# Variants of a minibinder against ribonuclease P protein component 1

The target was ribonuclease P protein component 1: MTLTAQNLVRHELTGMEVEVVISKDPNKIGIKGVVVEESKNLLTIKTSKNETKIPKKECVFRFKLGGQKIDINGEKLVGRPEDRIKR

The starting binder was: GEKEKREKLEYAKMYANYLLRKFKEEDVEEDDIIIIAWENSKGNTRVFPITKKAKVKKIEEFLNFVAQ

The two are predicted to dock like this:
């Protein structure tokens, strides 16, 4: 599947490499890993040390896609994957 | 509303300041592109390719879009 910035918000996020680059909770900033689970309002990110649940709409996420860094306002990622795909 | 519009712009400004700081502090490649997907107050979404060379201009465009 070819992912672009335009279609990423409608794509299932599990398996993607991600970093939290901005958050209203400063303790979340810099969390980096792989998305292992996703719900309506949360991303579960597995880091080298642990798994952390991150609120989507309070953060800006950086995804790595084919050598590109794509920053997405987490507000655009709210919703279950099946609901976002239908958008 | 106007309060919601102001809050969204303030959040976008926080992100813009983060980018400017990181481009100064981190060893970011000159041709490294950060693509921003962001919604303005009208609900329109735009994608902004941002490079180290053009960061000031592209961030200004980004903030003007969010303020719409």
């Amino acid at each position: 599947m070819t992912l672009t910035a335009q279609n990423l918000v409608r794509h299932e996020l599990t398996g993607m490499e991600v970093e939290v680059v901005i958050s209203k909770d400063p303790n979340k900033i810099g969390i980096k890993g792989v998305v292992v689970e996703e719900s309506k309002n949360l991303l579960t990110i597995k880091t080298s040390k642990n798994e952390t649940k991150i609120p989507k709409k309070e953060c800006v996420f950086r995804f790595k896609l084919g050598g590109q860094k794509i920053d997405i306002n987490g507000e655009k990622l709210v919703g279950r994957p099946e609901d976002r795909i239908k958008r | 509303g106007e309060k919601e519009k102001r809050e969204k712009l303030e959040y976008a400004k926080m992100y813009a300041n983060y980018l400017l700081r990181k481009f100064k502090e981190e060893d970011v490649e000159e041709d490294d592109i950060i693509i921003i997907a962001w919604e303005n107050s009208k609900g329109n979404t735009r994608v902004f390719p941002i490079t180290k060379k053009a960061k000031v201009k592209k961030i200004e465009e980004f903030l003007n879009f969010v303020a719409q």

All structures and binding effects described here were predicted by computer, and none was measured at the bench.

## The first strand and its neighbours

With Ile34His in place, predicted binding fell. The binder's Ile34, in its first strand, had rested against target Asp71, and the histidine variant could not be placed reliably on the target. A polar ring may be a poor substitute for a branched aliphatic side chain here. The starting design remained the baseline.

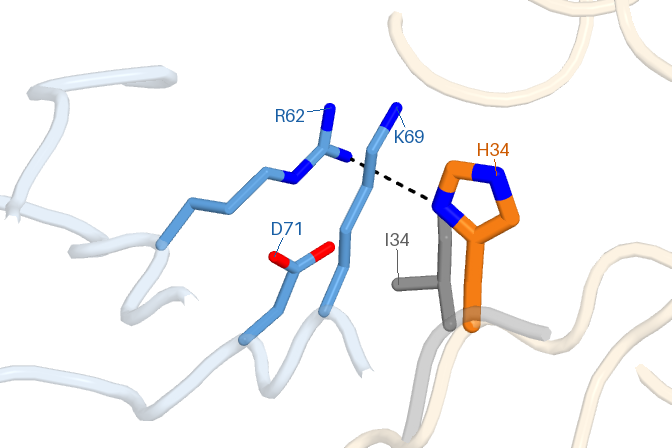
Ile34His, with the old side chain in gray, the new one in orange, and target Arg62, Lys69 and Asp71 in blue. In every panel, a dashed line is a polar contact in that particular model; the description keeps to bonds found in a majority of the models.

The paired swaps Ile33Val and Glu39Arg sharply reduced predicted affinity. Binder Ile33, in the loop before the strand, had only grazed target Lys69, while Glu39 had formed a salt bridge with target Lys76, despite lying near the target's acidic Glu75. No dependable complex emerged for the variant. Arginine might have repelled that lysine, but the two swaps were not separated, and neither was kept.

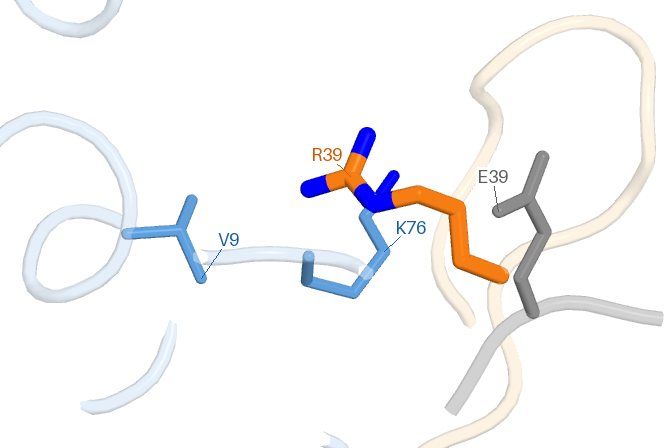
Glu39Arg near target Val9 and Lys76, with the variant laid onto the earlier design's pose.

Carrying Tyr15Arg and Ile36His, the binder was expected to attach far less firmly. Its Tyr15, on the first helix, had packed against target Ile22, Val60 and Asp71 and hydrogen-bonded to the aspartate, which its Ile36 merely brushed. The variant had no well-defined binding mode. Putting a charge against those nonpolar residues was a plausible cost, although the histidine may have contributed, and both swaps were dropped.

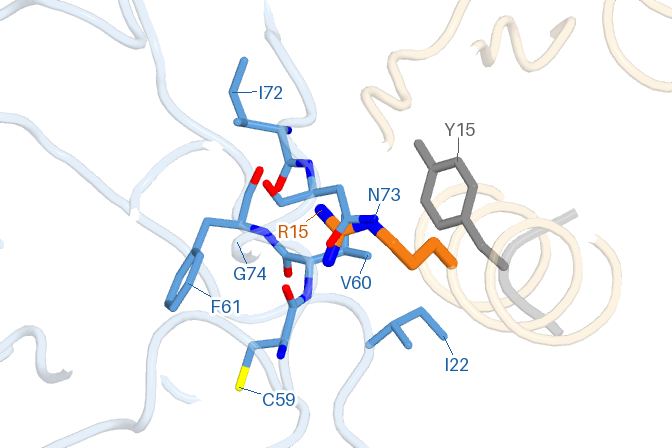
Tyr15Arg superimposed on the earlier pose, among target residues including Ile22, Val60 and Asn73.

## The face of the first helix

Against the target, the Tyr11Phe variant was predicted to outperform the baseline. Binder Tyr11 had lain against target Ile22, Lys24 and Val60 and hydrogen-bonded to the backbone of Glu58. Phenylalanine gave up that bond but kept the packing and extended it to target Glu58 and Cys59, suggesting that the ring settled better without its hydroxyl. Elsewhere, binder Lys8 gained a salt bridge to target Glu75, binder Tyr18 a hydrogen bond to target Arg62, and binder Ile34 contact with target Lys69. This became the baseline.

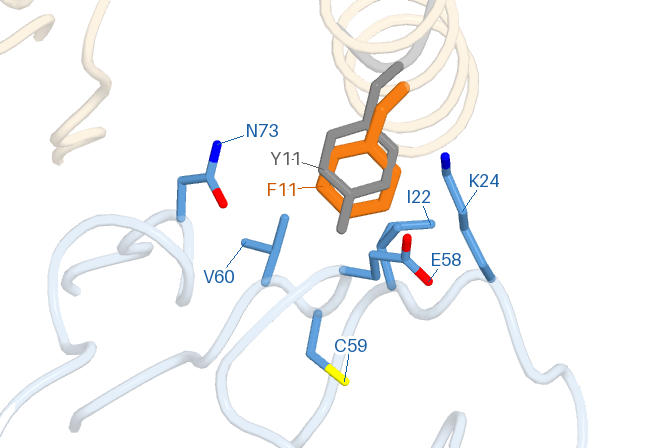
Tyr11Phe with target Ile22, Lys24, Glu58, Cys59, Val60 and Asn73.

Phe11Lys together with Tyr18Met was likely a large setback for modelled binding. The binder lost both the ring at position 11 and the tyrosine that had touched target Val21 and Ile22 and bonded to Arg62, and its placement became uncertain. Lysine seemed ill suited to a largely nonpolar patch bordered by target Lys24, though its share of the loss could not be isolated. The baseline stood.

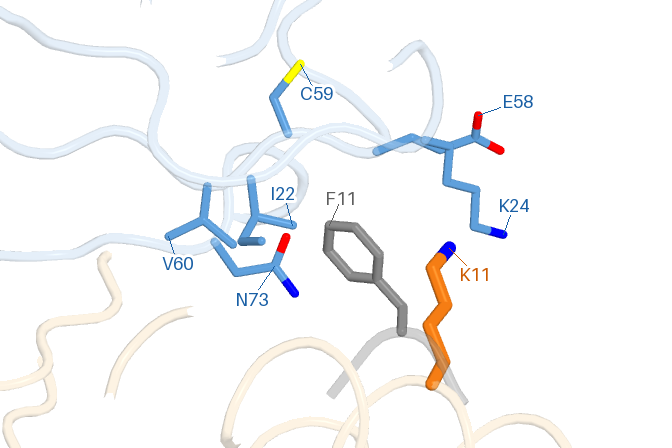
Phe11Lys overlaid on the earlier pose, beside target residues including Ile22, Lys24 and Val60.

With Phe11Ser alone, computed binding fell steeply, and no convincing complex remained. Serine is too small and polar to cover the surface that phenylalanine had spanned across target Ile22, Lys24 and Glu58 to Val60. This single swap argued that the ring's packing was a mainstay of the interface, and the binder kept Phe11.

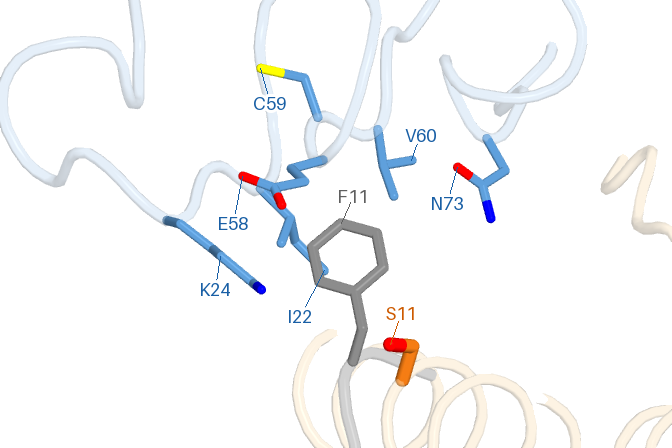
Phe11Ser and the target surface around Ile22, Lys24, Glu58 and Val60.

The Tyr15Gln and Leu19Glu swaps greatly reduced predicted affinity and were discarded. With no trustworthy pose for the variant, only the old contacts offered clues. Glutamine can hydrogen-bond but lacks the flat face that tyrosine had presented to target Ile22 and Val60. Binder Leu19 had lightly touched target Asp71, so glutamate there could also have brought like charges together.

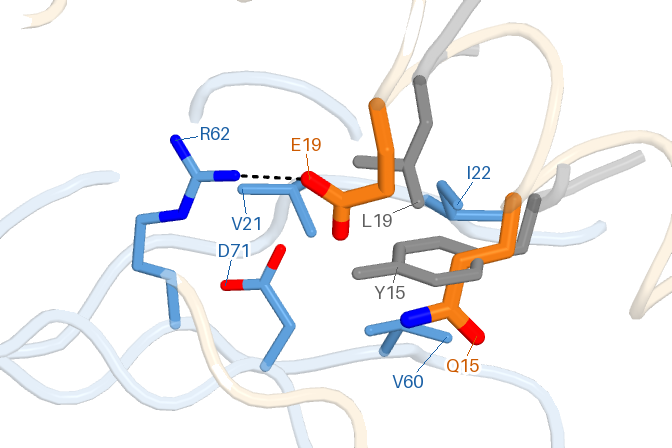
Tyr15Gln and Leu19Glu with target Val21, Ile22, Val60, Arg62 and Asp71.

## The strand pairing and the adjoining loop

Carrying Ala37Ile, the binder was predicted to hold the target more firmly. Alanine had contributed only backbone hydrogen bonds, to target Asp71 and Asn73, as part of a strand pairing between the proteins. Isoleucine preserved these and added packing against target Ala5, Ile70 and Ile72, apparently filling nonpolar space that a methyl group could not reach. Binder Ile33 also gained a backbone hydrogen bond to target Gln68. The swap was carried forward.

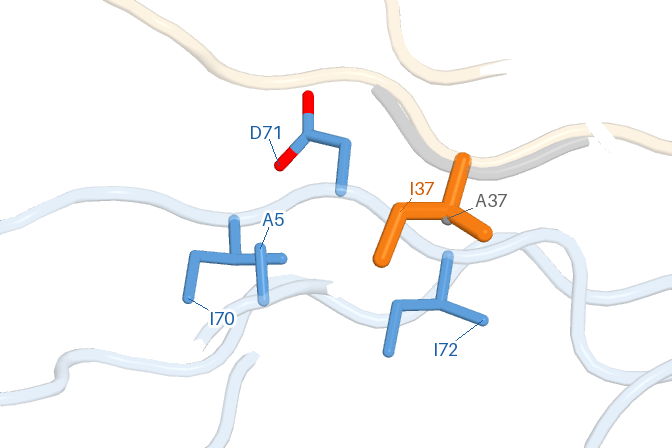
Ala37Ile with target Ala5, Ile70, Asp71 and Ile72.

Ile33Pro was a likely improvement in computed binding and joined the baseline. This loop position made the same backbone hydrogen bond to target Gln68 before and after, so the contacts did not explain the gain. Proline restricts the backbone and may have steadied the entry into the binder's strand.

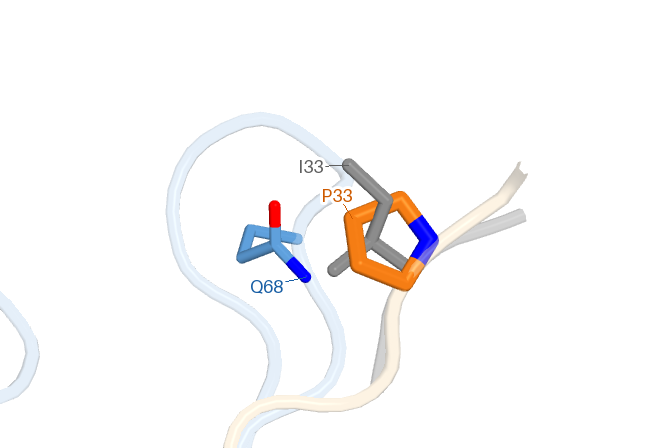
Ile33Pro beside target Gln68.

## The aromatic positions of the helix

With Tyr15His in place, predicted binding stayed about level. Histidine reproduced the packing on target Ile22, Val60 and Asp71 and the hydrogen bond to Asp71, suggesting that a modest ring with a polar group was sufficient. Around it, binder Phe11 picked up target Ser23, binder Glu39 came near the like charge of target Glu75, and binder Ile34 lost its packing on target Asp71. The baseline retained tyrosine.

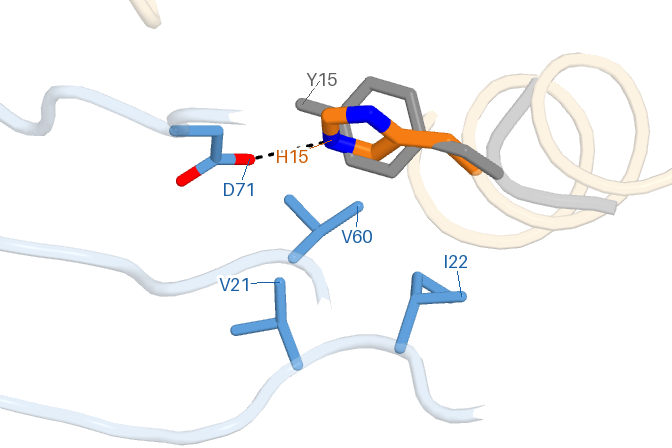
Tyr15His with target Val21, Ile22, Val60 and Asp71.

The variant combining Phe11Tyr and Tyr15Trp performed far worse than the baseline in the predictions. Both original rings had packed on target Ile22 and Val60, and their replacements yielded no reliable arrangement. Tyrosine at binder position 11 had already looked weaker than phenylalanine, yet had allowed a defined complex. The bulky tryptophan may therefore have added crowding, though it was not tested alone. Neither swap was retained.

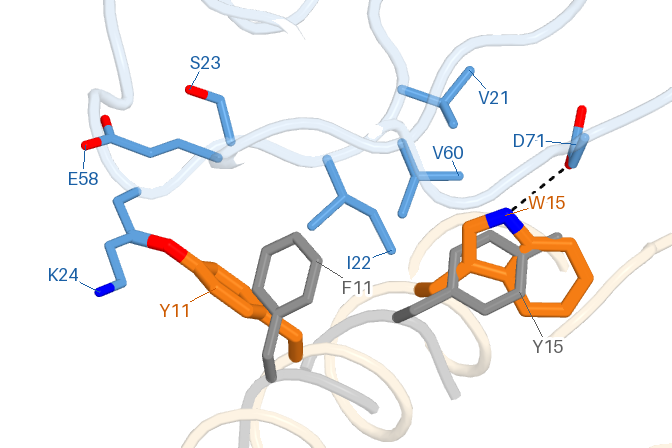
Phe11Tyr and Tyr15Trp among target residues including Ile22, Lys24, Glu58, Val60 and Asp71.

The Tyr18Asp swap was roughly neutral for predicted affinity. Tyrosine had covered target Val21 and Ile22, whereas aspartate reached only Ile22, and binder Pro33 lost its backbone bond to target Gln68. Tolerance of such a different side chain suggested that position 18 was peripheral. The baseline was unchanged.

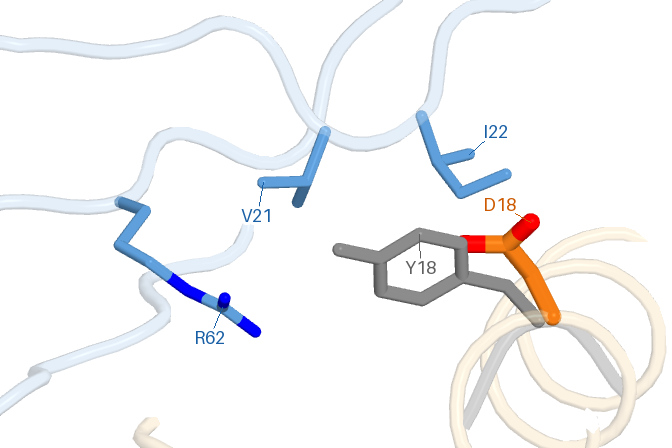
Tyr18Asp with target Val21, Ile22 and Arg62.

## Side chains along the paired strand

Carrying Ile34Leu, the binder was expected to attach less firmly, so isoleucine stayed. Both side chains lay against target Lys69 and Asp71, leaving no explanation in the contacts. Isoleucine branches at its beta carbon, which favors an extended strand, and neither leucine nor the earlier histidine does. That may account for both losses.

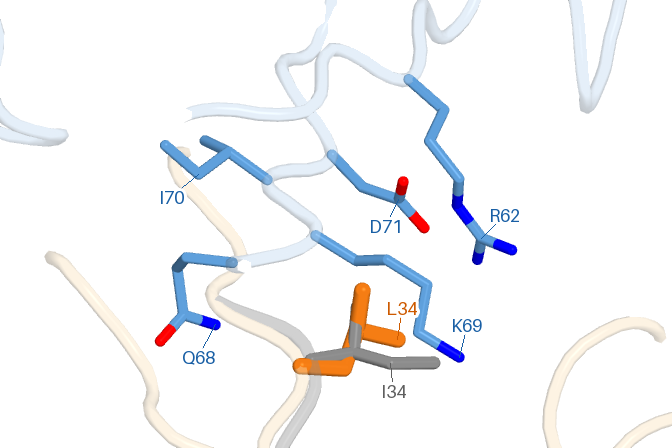
Ile34Leu with target Arg62 and the stretch from Gln68 to Asp71.

Ile36Val with Glu39Gly was likely an improvement in modelled binding, and both entered the baseline. Before and after, binder position 36 only skimmed target Asp71, and position 39 scarcely met target Lys76, the starting salt bridge having already gone. The contacts thus gave no clear reason. Valine suits a strand, and glycine removed an acid that had at times approached target Glu75, but neither swap could be credited separately.

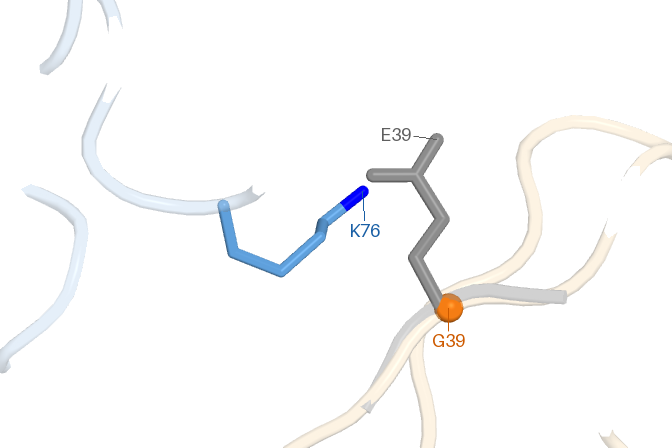
Glu39Gly beside target Lys76.

With Lys8Arg and Ile35Thr in place, computed binding held about steady. On the helix, arginine maintained the salt bridge to target Glu75. On the strand, threonine kept the backbone bonds to target Lys69 and Asp71 and the contact with Ile70, while exchanging packing on Ala5 and Gln68 for a hydrogen bond to Gln68. Binder Pro33 lost its own bond to that glutamine, and binder Lys22 came near the positive charges of target Arg62 and Lys69. Gains and losses may have cancelled, and the pair was not adopted.

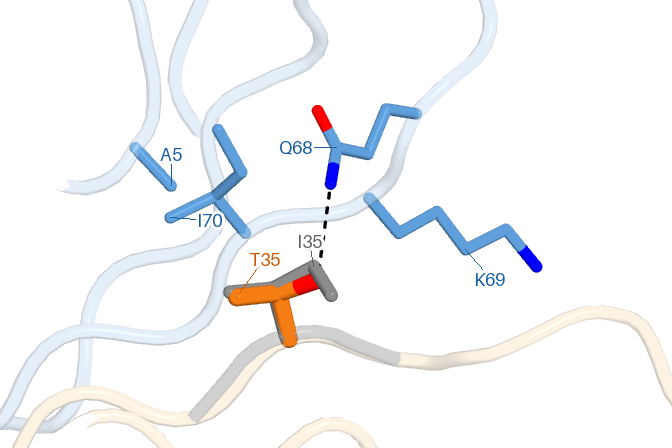
Ile35Thr with target Ala5, Gln68, Lys69 and Ile70.

## The flank of the helix

The Asn17Asp swap left predicted affinity essentially unchanged. Neither residue made a persistent contact with the target, which probably explained why the added charge mattered so little. The baseline kept asparagine.

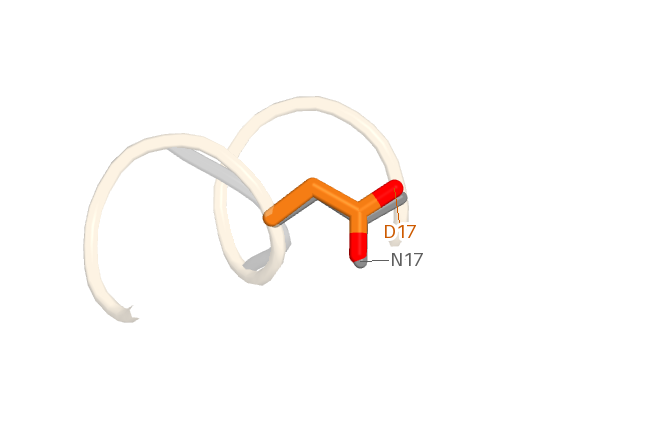
Asn17Asp on the binder, with no target residue close enough to be drawn.

Carrying Met14Phe, the binder was predicted to attach about as firmly as before. Both side chains leaned on target Ile22, and the ring found no additional partner. Either hydrophobic residue seemed adequate, and methionine stayed.

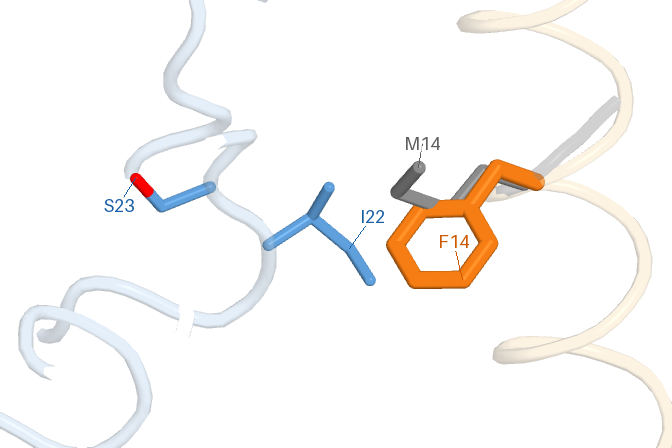
Met14Phe with target Ile22 and Ser23.

## The interface as a whole

The best design combined Tyr11Phe, Ile33Pro, Ile36Val, Ala37Ile and Glu39Gly. It was predicted to bind far better than the start, with a confidently modelled interface.

Its sequence was: GEKEKREKLEFAKMYANYLLRKFKEEDVEEDDPIIVIWGNSKGNTRVFPITKKAKVKKIEEFLNFVAQ

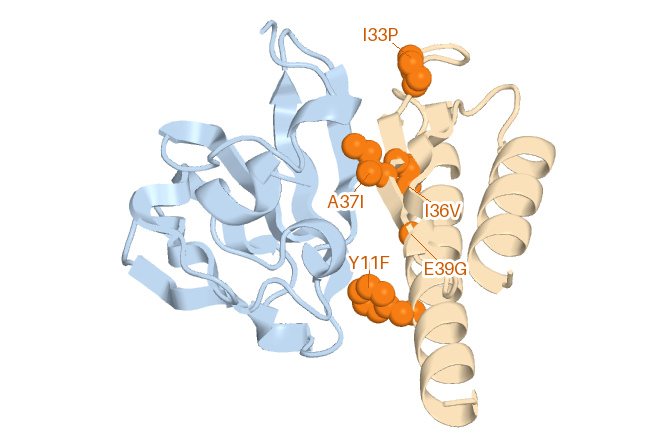
The final complex, with the target in pale blue, the binder in pale orange, and side chains that differ from the start as orange spheres.

The predictions favored a binder that paired a strand with the target's backbone at Lys69, Asp71 and Asn73 and laid a helix across target Ile22 and Val60. On that helix, position 11 did best with phenylalanine, and position 15 with a ring able to hydrogen-bond to target Asp71, either tyrosine or histidine. Lysine or arginine at binder position 8 could pair with target Glu75, while positions 14, 17 and 18 tolerated the swaps tried.

Along the binder's strand, the predictions favored isoleucine at 34 and at 37, the latter reaching target Ala5, Ile70 and Ile72, with proline in the loop at 33. Position 35 kept its backbone pairing as isoleucine or threonine, and valine at 36 with glycine at 39 was favored as a pair. The clearest things to avoid were serine at 11 and histidine or leucine at 34. On the less direct evidence of paired swaps, the predictions also argued against lysine at 11, arginine at 39, and arginine, glutamine or tryptophan at 15.